# Mutating a minibinder against an IrrE N-terminal-like domain

The target was an IrrE N-terminal-like domain-containing protein from Eubacteriales. Its site comprised strands near the C-terminus and neighboring loops and helices. All structures and binding effects described here were computed, not measured.

Target: MVETEELESILTKCCIIKKYAPLPAPVLGYYNYDGDYYIILINEHIKNDTRLYRAVLAEEIGHYMTTIGDITPRRYMCDSERIMLDKKELHALRWATEFLMPTKNLIKTIRDRNVSSYEELADIFLVPEDFLMQKFNFMAKERPAWKLDDKRSLVLSSLPSIFIYEPVE

Starting binder: MSVRAFMGLVFPDPGEAERAYQRFLELERRARESGDPDDEMEVLQHLADIVRQSPFKGQIIRRVSN

Folding the sequences together gives this model.
Amino acid sequence: MVETEELESILTKCCIIKKYAPLPAPVLGYYNYDGDYYIILINEHIKNDTRLYRAVLAEEIGHYMTTIGDITPRRYMCDSERIMLDKKELHALRWATEFLMPTKNLIKTIRDRNVSSYEELADIFLVPEDFLMQKFNFMAKERPAWKLDDKRSLVLSSLPSIFIYEPVE
Amino acid sequence: MSVRAFMGLVFPDPGEAERAYQRFLELERRARESGDPDDEMEVLQHLADIVRQSPFKGQIIRRVSN
Repeated sequence: MVETEELESILTKCCIIKKYAPLPAPVLGYYNYDGDYYIILINEHIKNDTRLYRAVLAEEIGHYMTTIGDITPRRYMCDSERIMLDKKELHALRWATEFLMPTKNLIKTIRDRNVSSYEELADIFLVPEDFLMQKFNFMAKERPAWKLDDKRSLVLSSLPSIFIYEPVE
Repeated sequence: MSVRAFMGLVFPDPGEAERAYQRFLELERRARESGDPDDEMEVLQHLADIVRQSPFKGQIIRRVSN
């Protein structure tokens, strides 16, 4: 499990300013680069909701990570801008879900533990259940089935449910 | 749980459960005989289609075995 402190250390290493702010609902987080400063705002109402805080912060850092080496269109609003923003959100979320729930660790946890619910799995990684579902969505898009060991496969093509198939020899 | 038992849980109609199970057996036999990854994926996709029809929404089904 990735510790919150590890996630927050990225802010220091990358010189990103984080502040809590009274953002309007439903805005939980905000990332901006104004030409001088990388800034992340976190809605002050979630500061003590550990799982939600972790997911939101990781996604905002994901925006930083997925744009620093790529020229992303600035703030403009047309149909192509909206499509670009949707792709940008997915790239940031993919980064965030991989950071907090590395595929190798998730597979190992499912292989080695008797987890029977998304709630239990989300408890282990200390993330919201919908964040875990997004991780499974990304994994399913990459491959519909993943090997757990020599015999068992984790099948993801039936989301929101998943199953482990074990052929009997 | 076995695949046969799983079909019985998903399909209240015994005839429908048996047809789903027989299709599973046919697909599994084809995959075993061919060794083709596409045939293996068809087995898993058949099972996934049935899971989507099932009452097991948002769950991790720990074991389904032949």

The 66-residue binder met the site with helix 3, the following loop and strand 1, and part of helix 2. Below, residues numbered above 100 belong to the target and all others to the binder. Each round was compared with the parent sequence, the best design up to that point.

## Round 1: L9Q, V43L, S65G

The predicted effect of L9Q, V43L and S65G was favorable, and all three were carried forward. In helix 3, V43 had only grazed the target's Y165, whereas the longer leucine rested against it, a plausible source of the gain. G65 loosened the tail's contact with E166, and R62 lost its hydrogen bond to the I110 backbone. Position 9 made no lasting target contact in either form.

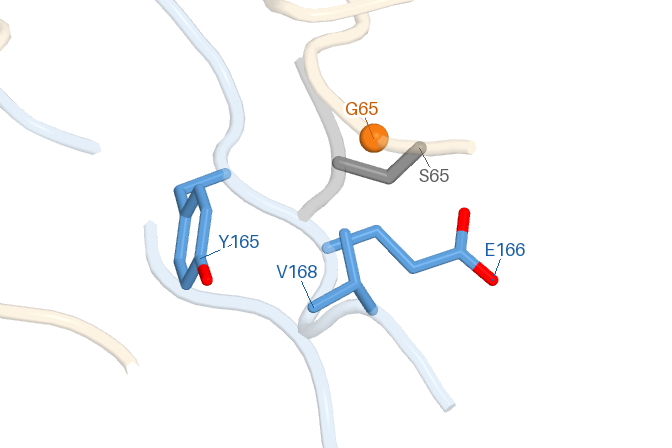
S65G near Y165, E166 and V168, with the old side chain gray, the new one orange and target residues blue. Dashes in these pictures mark polar contacts in a single prediction; the text goes by what most predictions agree on, which may be fewer bonds.

## Round 2: F24V, A48E, V64I

With F24V, A48E and V64I, the predicted result was a large loss of binding. No reliable pose emerged, leaving only the parent's contacts to interpret. F24 in helix 2 had lain against Y165, A48 in helix 3 against S157, S158 and F163, and V64 in strand 1 against F163. Lost aromatic contact, a confined charge or added bulk could each have contributed.

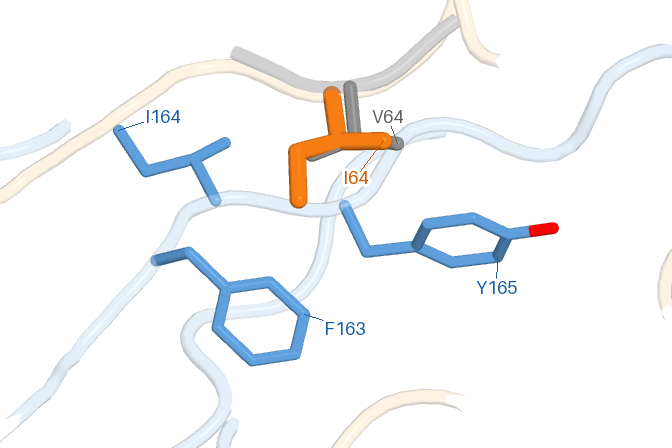
V64I beside F163, I164 and Y165.

## Round 3: G58N, Q59N

Bearing G58N and Q59N, the binder was predicted to bind far less strongly, and could not be placed with confidence. In the parent's loop, G58 had skimmed Y118, P160 and S161, while Q59 paired its backbone with I162. Replacing glycine may have crowded or stiffened the loop, though neither mutation was isolated.

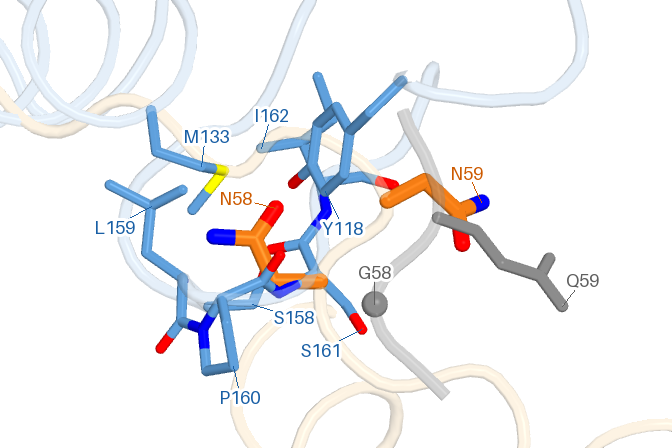
G58N and Q59N overlaid on the parent's pose, near Y118, P160, S161 and I162.

## Round 4: L44A

The computed effect of L44A was severely detrimental, and the pose became uncertain. From helix 3, L44 had covered V155 and Y165. Alanine was probably too short to bury this hydrophobic patch.

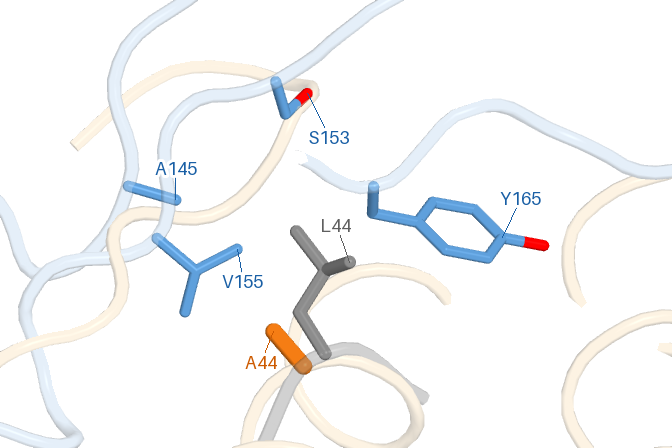
L44A overlaid on the parent's pose, near V155 and Y165.

## Round 5: F24W, L43W, R62Q

Adopting F24W, L43W and R62Q brought a steep predicted loss of binding, with no dependable pose. F24 and L43 had both contacted Y165, so two tryptophans may have overfilled that space. R62 in strand 1 had only brushed I164.

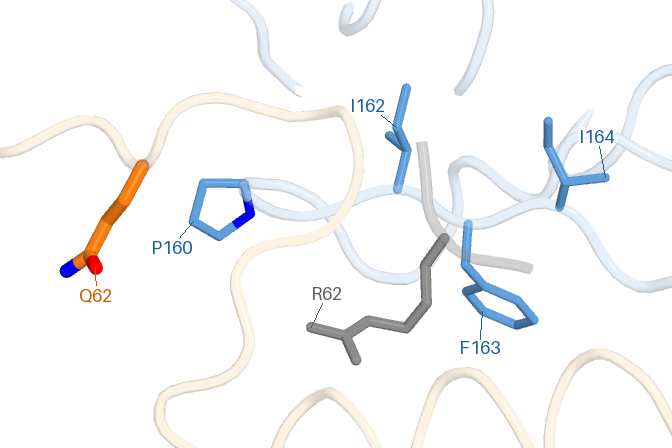
R62Q overlaid on the parent's pose, near I162, F163 and I164.

## Round 6: A48N, I60V

Carrying A48N and I60V, the binder was expected to bind much more weakly, and its placement was unresolved. Asparagine put a larger, polar group where alanine had fitted against S157, S158 and F163. Valine shortened a loop side chain that had reached S117, Y118, L121 and I162. Either could have spoiled the fit.

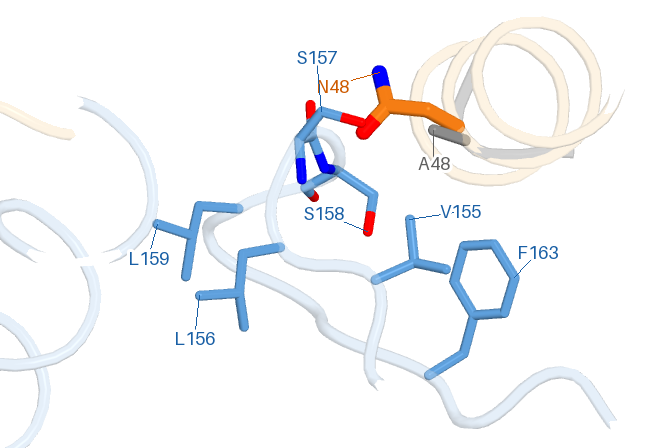
A48N overlaid on the parent's pose, near S157, S158 and F163.

## Round 7: A48L, Q59L, R62M

The modelled effect of A48L, Q59L and R62M was strongly detrimental, leaving no trustworthy pose. Q59 had bonded to I162 through its backbone and R62 had hardly reached I164, so neither offered an obvious use for more hydrophobicity. Leucine at 48 may have been too bulky.

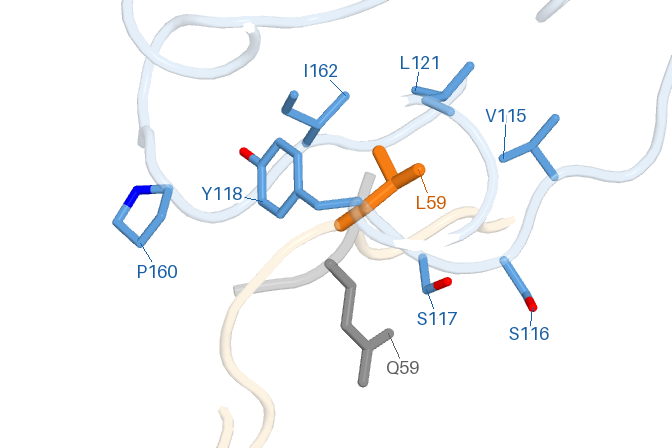
Q59L near S116, Y118 and I162.

## Round 8: K57T, Q59N

With K57T and Q59N, the predicted result was improved binding, and both entered the parent sequence. Position 57 stayed at the fringe of S161, but the loop rearranged. The backbone at 59 switched partners from I162 to Y118. I61 gained a backbone hydrogen bond to S116 and contacts with S117 and Y118, while I60 left S117, Y118 and I162. Q59N was thus acceptable here, which cast suspicion on G58N in round 3.

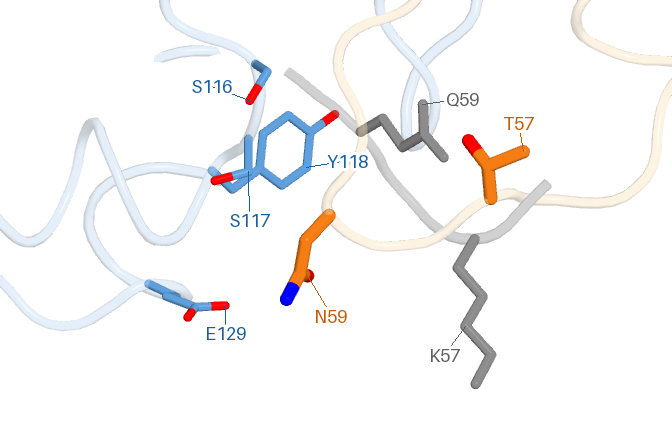
K57T and Q59N near S116, S117 and Y118.

## Round 9: V64T

Bearing V64T, the binder was predicted to bind far more weakly and lacked a credible pose. V64 had touched F163 and paired its backbone with I164 and E166. Threonine has nearly the same shape, so its hydroxyl was probably ill suited to that nonpolar contact.

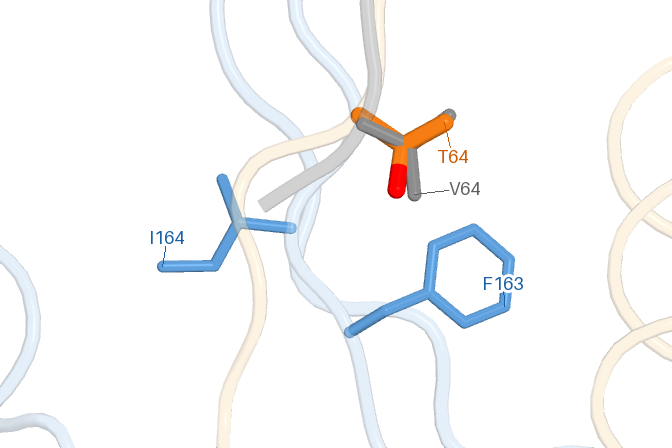
V64T beside F163 and I164.

## Round 10: F24Y, L43H

The predicted effect of F24Y and L43H was highly detrimental, and no pose was convincing. Both mutations added polar atoms to side chains that had rested on Y165, perhaps burying them without hydrogen-bond partners.

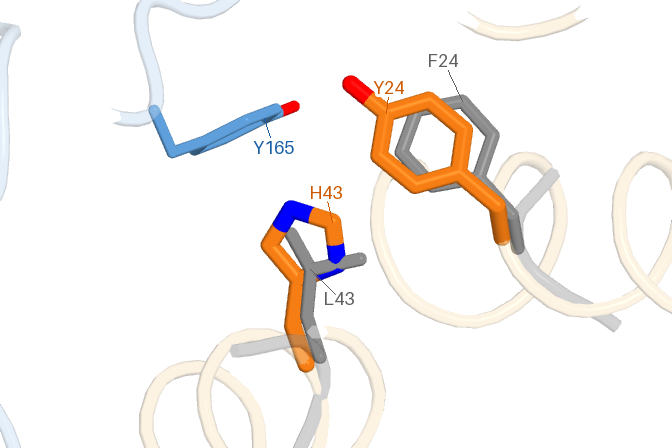
F24Y and L43H overlaid on the parent's pose, beside Y165.

## Round 11: F56Y

Taking on F56Y produced essentially no change in predicted binding, and the parent was kept. F56 had made no persistent target contact, whereas tyrosine lay against P160 and S161, and R62 gained backbone pairing with I162. These additions brought no evident benefit.

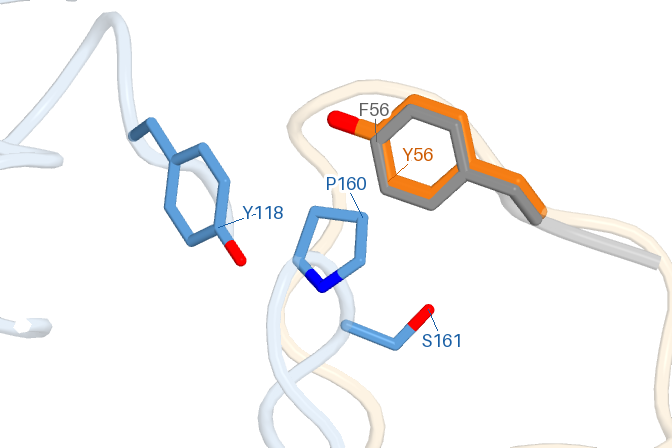
F56Y near Y118, P160 and S161.

## Round 12: A48L

With A48L alone, the binder was expected to bind far less strongly, and its pose was unreliable. A48 had sat against S157. Together with the glutamate and asparagine variants, this suggested that helix 3 needed a small residue here to approach the target closely.

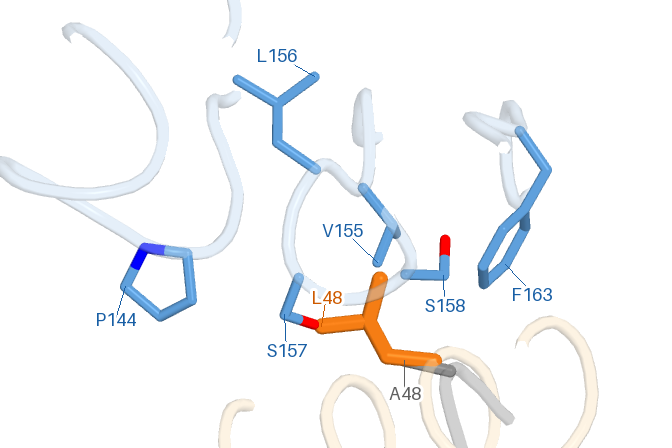
A48L overlaid on the parent's pose, near S157, S158 and F163.

## Round 13: R63L

The computed effect of R63L was strongly favorable, and it was carried forward. In strand 1, arginine had touched I164 and hydrogen-bonded to N114 and the V115 backbone. Leucine instead lay against F163 and paired its backbone with I164 and E166, the role previously seen for V64. The strand had apparently shifted register, with leucine supplying a nonpolar partner for the aromatic ring.

The loop moved too. F56 engaged S161 and I162, and G58 took over backbone pairing with Y118 from N59. The I61 bond to S116 and the A48 contact with S157 were lost.

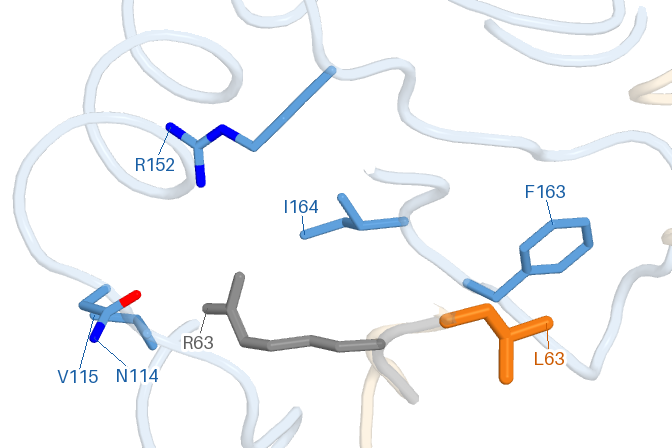
R63L near N114, V115, F163 and I164.

## Round 14: Q45E, A48L

Introducing Q45E and A48L led to a large predicted loss of binding. In helix 3, position 45 lost its hydrogen bond to S157. L48 reached S157 and S158 as well as F163, but F56 no longer rested on S161 and I162, and I60 traded L154 for L121. R62 gained a hydrogen bond to N114 but neared the like-charged R152. As round 12 suggested, leucine may have displaced the binder despite touching more of the target.

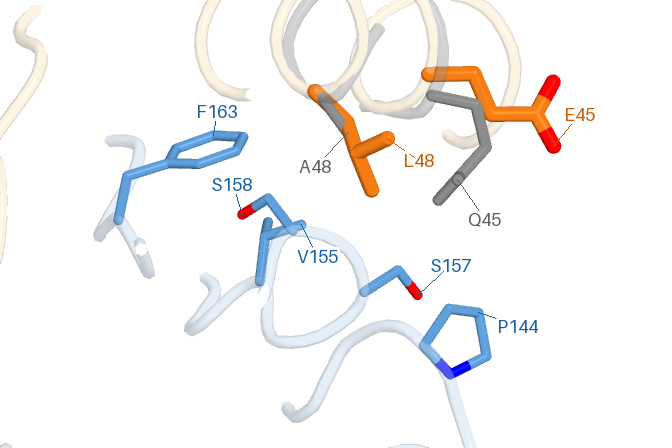
Q45E and A48L near S157, S158 and F163.

## Round 15: L43I, I61E, L63Q

Bearing L43I, I61E and L63Q, the binder was predicted to bind much less strongly, with no well-defined pose. I61 and L63 had paired with the target strand from I162 to E166, and polar replacements may have weakened that pairing and the cover over F163. Isoleucine also changed the shape facing Y165.

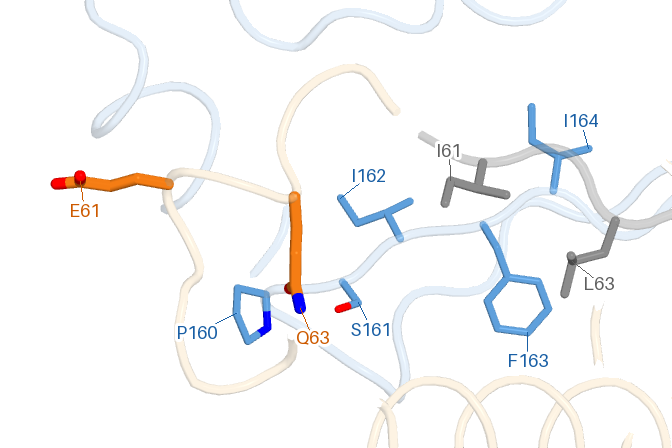
I61E and L63Q overlaid on the parent's pose, near I162, F163 and I164.

## Round 16: Q45E, G58A, L63Y

The modelled effect of Q45E, G58A and L63Y was severely detrimental. E45 kept the hydrogen bond to S157, and Y63 kept leucine's contacts. A58 pressed against Y118 and P160 but lost glycine's backbone bond to Y118. F56 lost its packing with S161 and I162, and I60 its backbone bond to S116. This pointed to a disturbed loop, without isolating G58A as the cause.

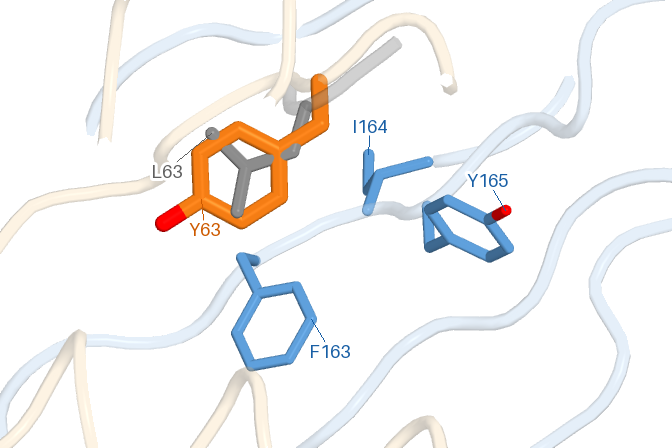
L63Y beside F163, I164 and Y165.

## The final design

The best design came from round 13 and carried L9Q, V43L, K57T, Q59N, R63L and S65G. Its predicted binding was far better than the starting binder's, and its interface was modelled with confidence.

Final binder: MSVRAFMGQVFPDPGEAERAYQRFLELERRARESGDPDDEMELLQHLADIVRQSPFTGNIIRLVGN

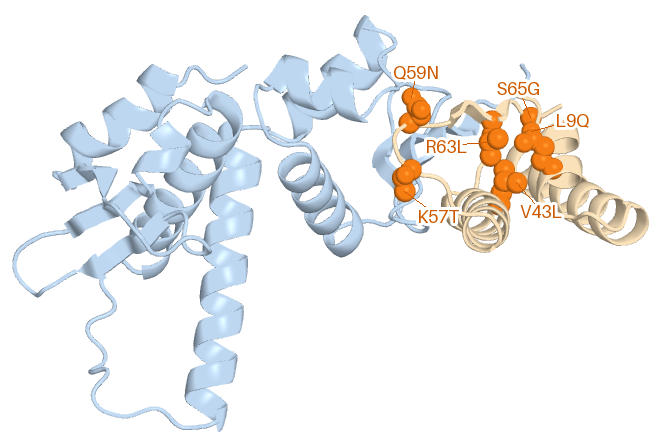
The final complex, with the target pale blue, the binder pale orange and mutated side chains as orange spheres.

## What the predictions favor

The predictions favored nonpolar cover for the target's V155, F163 and Y165. Binder residues F24, L43, L44 and L47 surrounded Y165, while L47, A48, V51 and L63 covered F163. The clearest single-mutation evidence supported leucine at 44 and 63, alanine at 48 and, before the strand shifted, valine over threonine at 64.

The favored design also paired the backbones of I61, L63 and G65 with the target's I162, I164 and E166. G58 bonded to Y118, and hydrophobic I60 nestled among I110, Y118, L154 and I162. Polar contacts, whose individual value was not established, joined Q45 and R52 to S157, E40 to K147, and R62 to E166.

The changes to avoid were shortening L44, enlarging A48 and putting polar groups against F163. Evidence from combined mutations also argued against replacing G58 or placing bulkier or more polar residues around Y165.